# Designing a minibinder against a DUF86 domain-containing protein

Target, a DUF86 domain-containing protein: MQPNSRESGYLWDMLQAAIRLQEFTAGLSYEAYLESILLQSAVERQLEILGEAARRMSDDFRQAHPEIPWSDIIGQRNVIAHQYEEIRQERIWSVVTSDIPTLITQLEPLIPPLPPEIE

Starting binder: MSRRARRRVLRFFRDLRELIVQGLLREAAKSGGGDDPEAVELFLAILDYIQRAERRVYFEIENEEEADRLKERVLRRILRILRRH

Modelled complex:
């Protein structure tokens, strides 16, 4: 099933946020991550963007792509956005280092190809 | 806009984003540097703007003139954000 225009934008937002999560943590130890409030904030922001785009995705599209863990993605965003004292950096680190690489491989083929040339 | 021209504009924004990310990582590596809330806001605001520009280039921009105006607008916005820091 091909995404419509709005869905394509949400997929784009999810993919870019996921790629940034990898960029922010590449080659970094968990200890170094814990020592940097700046990195923690940057990672949390990207997870929030990722989850918001996932939340806005149509129900039909989400049901057509059950391989993507929509509920988990949206749930993490809700904790970051609304349950500040429940944020656990250990869990965030696990998500970013263990789950995000798989999510990227799942999202990449869903992005529509570049628009054709108009001449 | 040709597919090749669109890819060039996307590469421009990707390179710009990578520069900003490298700045973020350098700031995070400084002793005590990761505790500056203004630095966090600065880098995130810039990255958000670049991402919105990349999205427009991928899905919306139809000609090189629009792309040039977008590049200029993004650079001007980044400079304004940096001045407040």
């Amino acid at each position: 099933m091909q995404p419509n225009s709005r869905e394509s934008g949400y997929l784009w937002d999810m993919l870019q946020a996921a790629i940034r999560l990898q960029e922010f943590t590449a080659g970094l130890s968990y200890e170094a991550y814990l020592e940097s409030i700046l990195l923690q904030s940057a990672v949390e922001r990207q997870l929030e963007i990722l989850g918001e785009a996932a939340r806005r995705m149509s129900d039909d599209f989400r049901q057509a792509h059950p391989e993507i863990p929509w509920s988990d993605i949206i749930g993490q965003r809700n904790v970051i956005a609304h349950q500040y004292e429940e944020i656990r950096q250990e869990r965030i680190w696990s998500v970013v280092t263990s789950d995000i690489p798989t999510l990227i491989t799942q999202l990449e083929p869903l992005i529509p190809p570049l628009p054709p040339e108009i001449e | 806009m040709s597919r090749r021209a669109r890819r060039r504009v996307l590469r421009f924004f990707r390179d710009l984003r990578e520069l900003i990310v490298q700045g973020l990582l350098r700031e995070a590596a400084k002793s005590g540097g990761g505790d500056d809330p203004e630095a966090v806001e600065l880098f995130l605001a810039i990255l958000d703007y670049i991402q919105r520009a990349e999205r427009r280039v991928y899905f919306e921009i139809e000609n090189e003139e629009e792309a040039d105006r977008l590049k200029e607008r993004v650079l001007r916005r980044i400079l304004r954000i940096l001045r407040r820091h």

All structures here are computed, and every outcome comes from comparing predicted interfaces rather than from measurement.

## Round 1

Binder A28 rests against target L39, while binder E54 only grazes target W12 and R20. What does A28→R + E54→V do?

Prediction: The variant is expected to be a much weaker binder, so the starting design remains the running best. R28 hydrogen-bonds to the backbone of target F24 and A26 and touches L28, while V54 meets target W12. The pose shifts, taking binder V21 and L24 off target F24. Arginine may be too bulky here, but either mutation could be responsible.

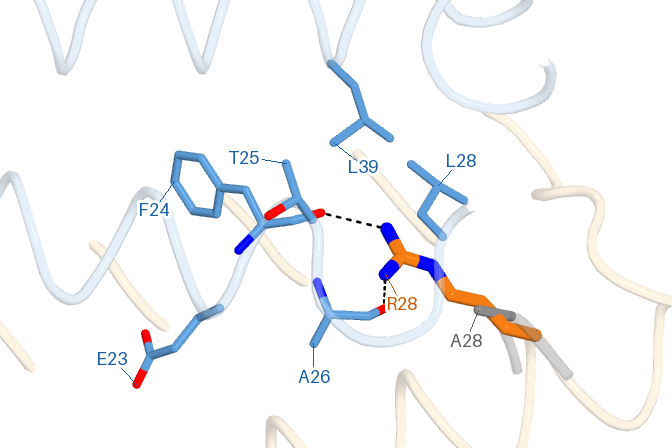
A28→R near target F24, A26, L28 and L39, with the old binder laid onto the new pose (old side chain gray, new orange, target residues blue). Dashes in these pictures mark polar contacts in a single prediction; only those that persist from model to model count as bonds in the text.

## Round 2

Q51, on the binder's second helix, lies against target Q16 and R20 and hydrogen-bonds to R20. How does Q51→H fare?

Prediction: A stronger binder is expected, and this becomes the running best. H51 keeps those contacts, reaches target W12 and hydrogen-bonds to target D13. Binder R55 also gains a hydrogen bond to the backbone of target G9. Histidine's ring can both donate and accept hydrogen bonds, which probably suits a spot between an aspartate and an arginine.

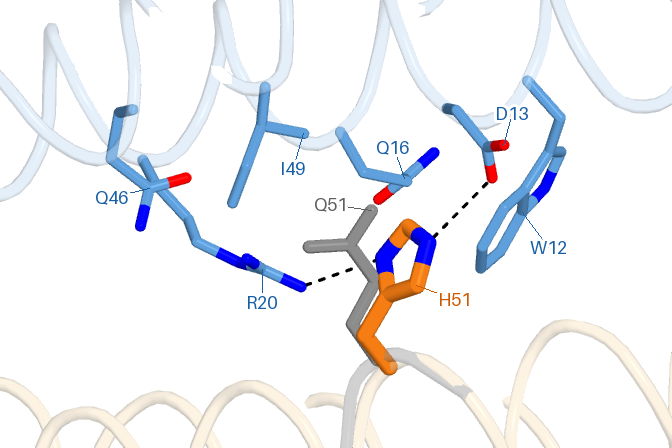
Q51→H with target W12, D13, Q16 and R20.

## Round 3

Binder E18 sits near the like charge of target E23, and binder L47 leans on target F24. What follows from E18→K + L47→Y?

Prediction: This pair is expected to give a weaker binder and is dropped. K18 finds no lasting partner, while Y47 touches target R20 and F24. Removing a repulsion should help, so the larger, more polar tyrosine may be the cost, though it is not tested alone.

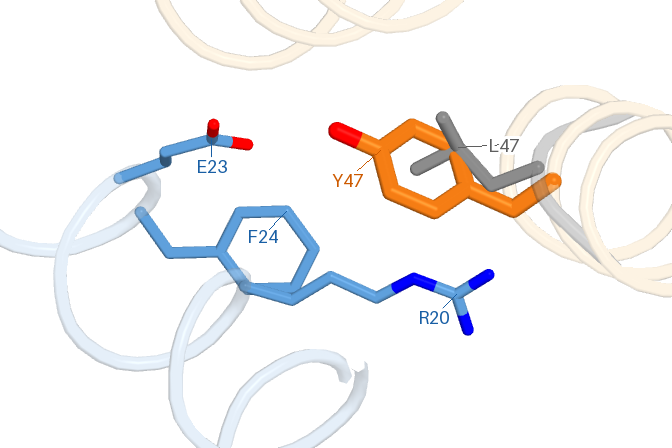
L47→Y with target R20, E23 and F24.

## Round 4

Binder Y58 contacts target W12, I111 and L114 and hydrogen-bonds to the backbone of P112. With binder E18 still beside target E23, what about E18→H + Y58→M?

Prediction: Expected binding is about the same, and the running best stands. H18 hydrogen-bonds to target E23, while M58 retains only target W12. A gain at one position may offset a loss at the other, or both may matter little.

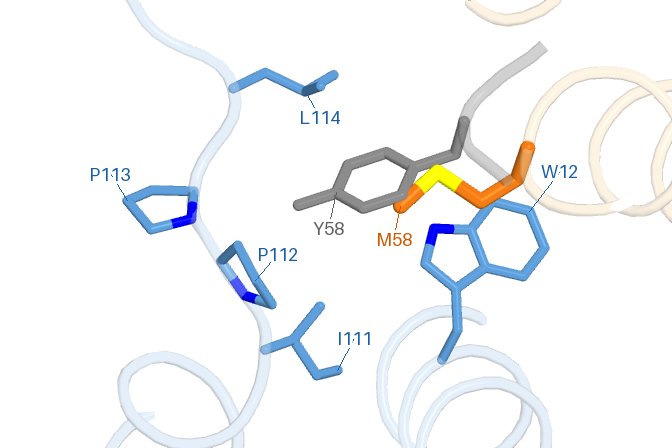
Y58→M with target W12, I111, P112 and L114.

## Round 5

Binder L25 nestles against target F24 and L39, whereas D35, in the binder's loop, has no stable partner. What is the effect of L25→G + D35→E?

Prediction: The expected result is a weaker binder, so neither mutation is kept. E35 hydrogen-bonds to target S36 and the backbone of I37 and touches L38, but G25 loses the leucine's contacts. Giving up hydrophobic packing and placing flexible glycine in a helix probably outweigh the new bonds.

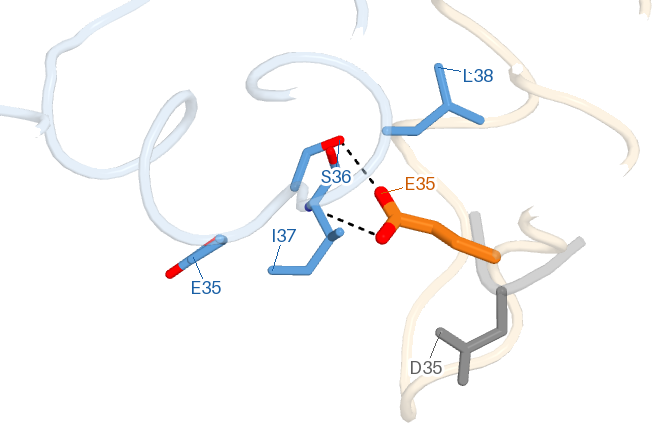
D35→E with target S36, I37 and L38.

## Round 6

Binder H51 hydrogen-bonds to target D13 and R20, and binder Y58 to the backbone of target P112. How does H51→Y + Y58→F compare?

Prediction: It is expected to be a weaker binder than the running best and is set aside. Both rings keep their neighbors, but Y51 loses the hydrogen bond to target R20, and F58 has no hydroxyl to offer target P112. Either loss could contribute.

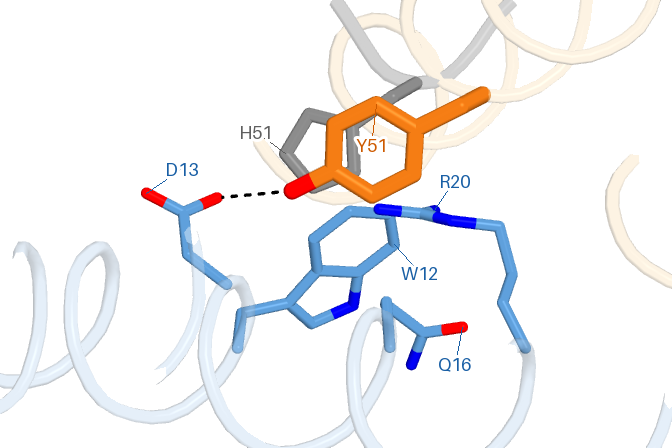
H51→Y with target W12, D13, Q16 and R20.

## Round 7

V21, on the binder's first helix, presses against target E23 and F24. What happens with V21→G?

Prediction: Glycine is expected to make a weaker binder, so valine stays. G21 has no persistent contact, and binder H51 slips off target Q16, although binder F43 reaches target A42. Lost hydrophobic cover over target F24 is a likely cause, perhaps along with a less stable helix.

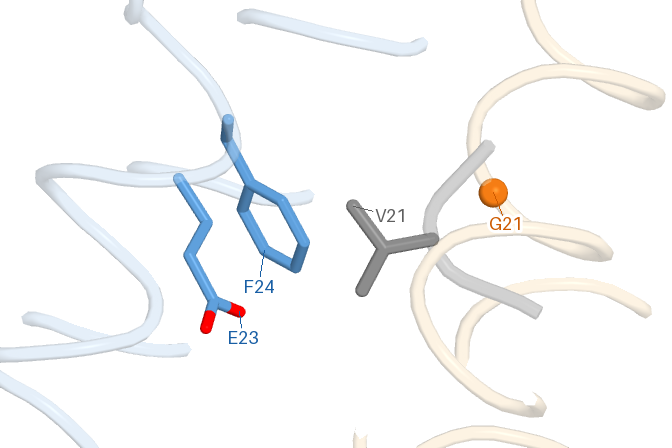
V21→G with target E23 and F24.

## Round 8

Binder E54 now touches target W12, and binder F59 lies across target S8, G9 and W12. Where does E54→Y + F59→Y lead?

Prediction: A much weaker binder is expected, and the pair is discarded. Y54 still touches target W12. Y59 hydrogen-bonds to that tryptophan and meets target P112 but leaves S8 and G9, and binder R55 loses its hydrogen bond to target G9. The tyrosines may crowd this patch, though their effects cannot be separated.

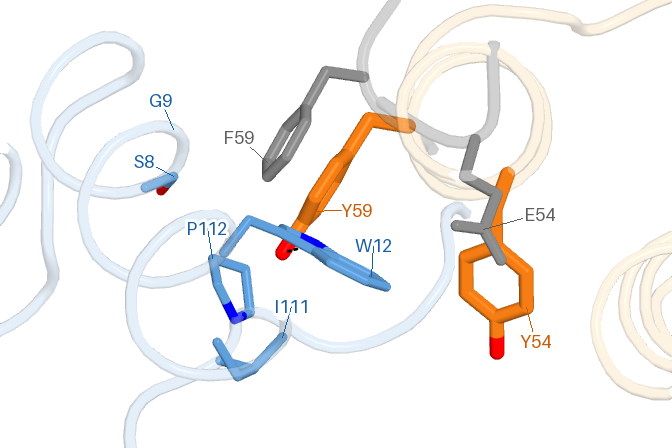
E54→Y + F59→Y with target S8, G9, W12 and P112.

## Round 9

Binder loop residue D36 has no regular contact, while binder Y58 touches target W12, I111 and L114 and bonds to the backbone of P112. What comes of D36→V + Y58→F?

Prediction: The running best holds, as this is expected to be a weaker binder. V36 reaches target L38, and F58 keeps its packing without the hydrogen bond. The echo of round 6 suggests that the hydroxyl helps, but Y58→F is not isolated, and round 4 loses the same bond at no net cost.

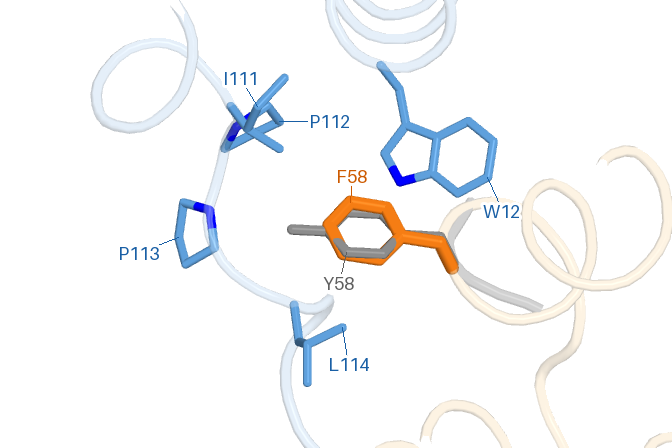
Y58→F with target W12, I111, P112 and L114.

## Round 10

Binder V21 contacts target E23 and F24, and binder H51 sits among target W12, D13, Q16 and R20. How does V21→G + H51→Q turn out?

Prediction: Together they are expected to yield a weaker binder, and neither is adopted. G21 again loses its contacts, while Q51 gives up target W12 and D13. Both probably contribute, given the single mutations of rounds 2 and 7.

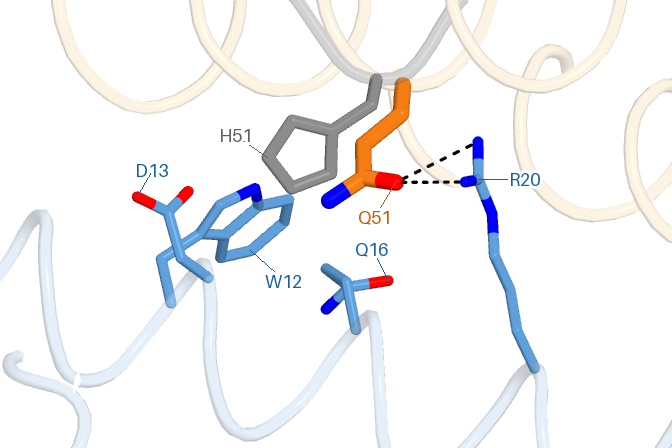
H51→Q with target W12, D13, Q16 and R20.

## Round 11

Binder R7 lies along target L114, and binder D36 has no settled contact. What does R7→K + D36→R bring?

Prediction: A comparable binder is expected, leaving the running best in place. K7 still touches target L114, which binder R3 now engages too, and R36 finds no partner. Lysine's long carbon chain can plausibly do the same packing as arginine's.

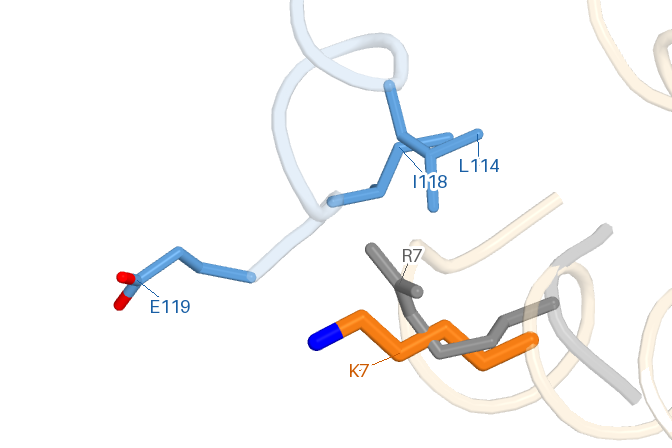
R7→K with target L114, I118 and E119.

## Round 12

Binder L25 and L47 flank target F24 from different helices, with L25 also touching target L39. What is the outcome of L25→V + L47→K?

Prediction: This design is expected to be a far weaker binder and goes no further. Its placement on the target is too uncertain for contacts to explain why. Shortening one leucine and replacing the other with a charge may disrupt the hydrophobic patch.

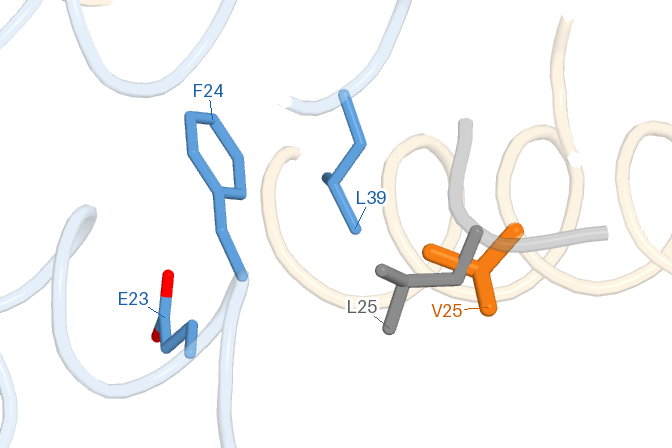
L25→V near target E23, F24 and L39, with the variant laid onto the earlier design's pose.

## Round 13

Neither R8, in the binder's first helix, nor D35, in its loop, consistently touches the target. What happens after R8→M + D35→N?

Prediction: The pair is expected to make a stronger binder and joins H51 in the running best. M8 stays unengaged, but N35 meets target L38, as do binder A28 and P37. The backbone of A28 also hydrogen-bonds to target S36. A neutral loop residue may settle more easily against leucine, although M8 could help indirectly.

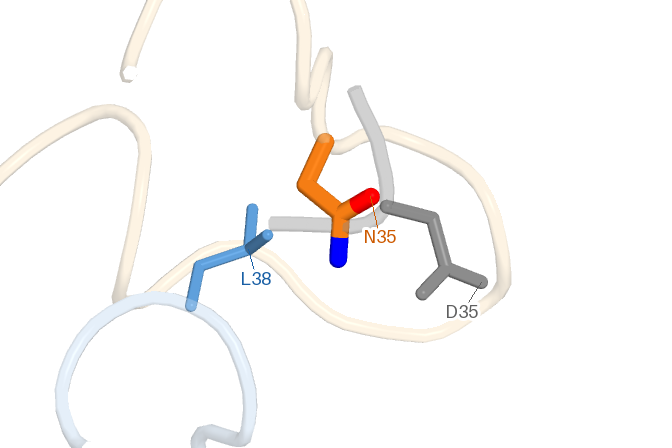
D35→N with target L38.

## Round 14

L44, on the binder's second helix, spans target F24 and A42. How does L44→V do?

Prediction: With valine, a weaker binder is expected, so leucine is retained. V44 touches target A42 and R45 but no longer F24, and binder P37 leaves target L38. Leucine's shape probably fits against the aromatic ring in a way that valine's cannot.

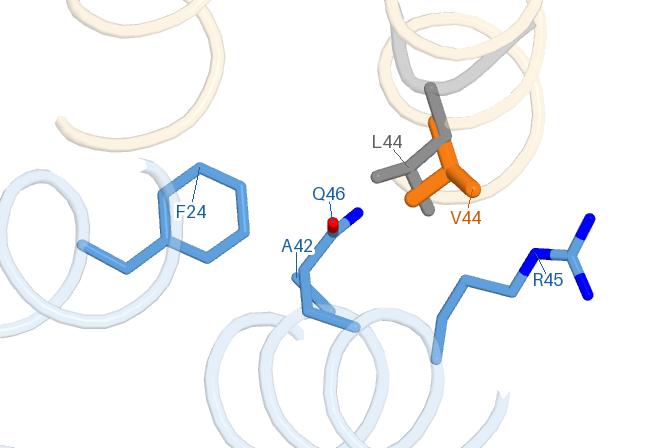
L44→V with target F24, A42 and R45.

## Round 15

Binder R4 makes no sustained contact, and binder E18 remains close to the negative charge of target E23. What results from R4→E + E18→R?

Prediction: The variant is expected to be a stronger binder and becomes the running best. R18 forms a salt bridge with target E23, while E4 has no partner. Turning repulsion into attraction is the likely gain, though the mutations are not separated. Arginine may hold a pairing that lysine misses in round 3.

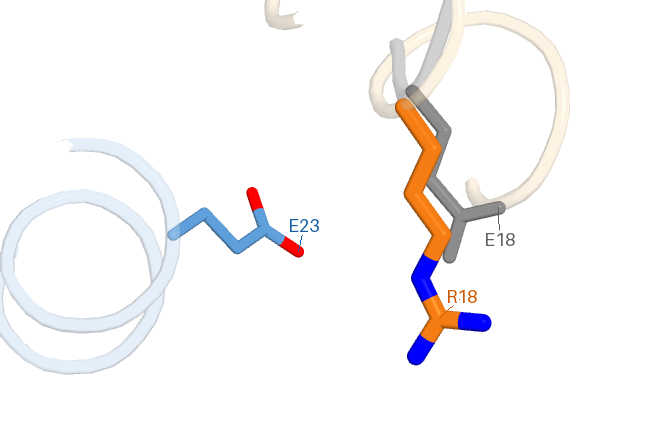
E18→R with target E23.

## Round 16

Binder L24 and L44 both rest on target F24, and L44 also contacts target A42. What does L24→F + L44→M change?

Prediction: Expect a weaker binder, with neither mutation carried forward. Binder F24 only brushes target L38, and M44 moves to target S41 and R45. Both positions lose target F24, as does binder L25, which suggests that shape matters here as well as hydrophobicity.

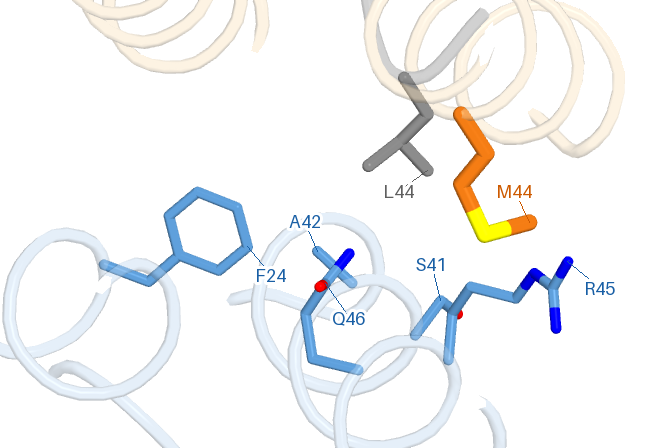
L44→M with target F24, S41, A42 and R45.

## What this target wants from a binder

The overall best carries R4→E + R8→M + E18→R + D35→N + Q51→H and is expected to be a much stronger binder than the starting design.

Final binder: MSREARRMVLRFFRDLRRLIVQGLLREAAKSGGGNDPEAVELFLAILDYIHRAERRVYFEIENEEEADRLKERVLRRILRILRRH

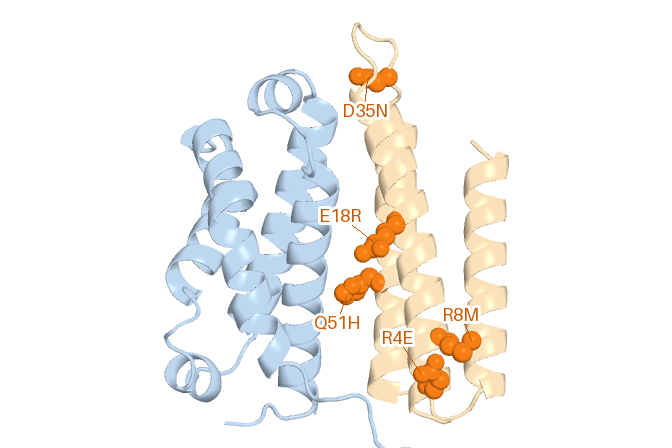
The whole final complex, with the target pale blue, the binder pale orange and side chains that differ from the start as orange spheres.

The predictions favor branched hydrophobic side chains around target F24, supplied by binder V21, L24, L25, L44 and L47. Single mutations support V21 and L44 most directly. Near target L38 and L39, the favored design has a small alanine at binder position 28 and a neutral asparagine at 35.

Among the polar contacts, the predictions prefer histidine at binder position 51, bridging target D13 and R20, and probably arginine at 18, joining binder R17 against target E23. Binder R55, never mutated, pairs with target D13. Aromatic binder Y58 and F59 cover target W12, with Y58 also bonding to the target's loop.

The changes to avoid, by these predictions, are glycine in the first helix's contact face and substitutions that pull the binder's leucines off target F24. On the less certain evidence of paired mutations, they also disfavor arginine at binder position 28, lysine or tyrosine at 47, phenylalanine at 58, and replacing E54 or F59.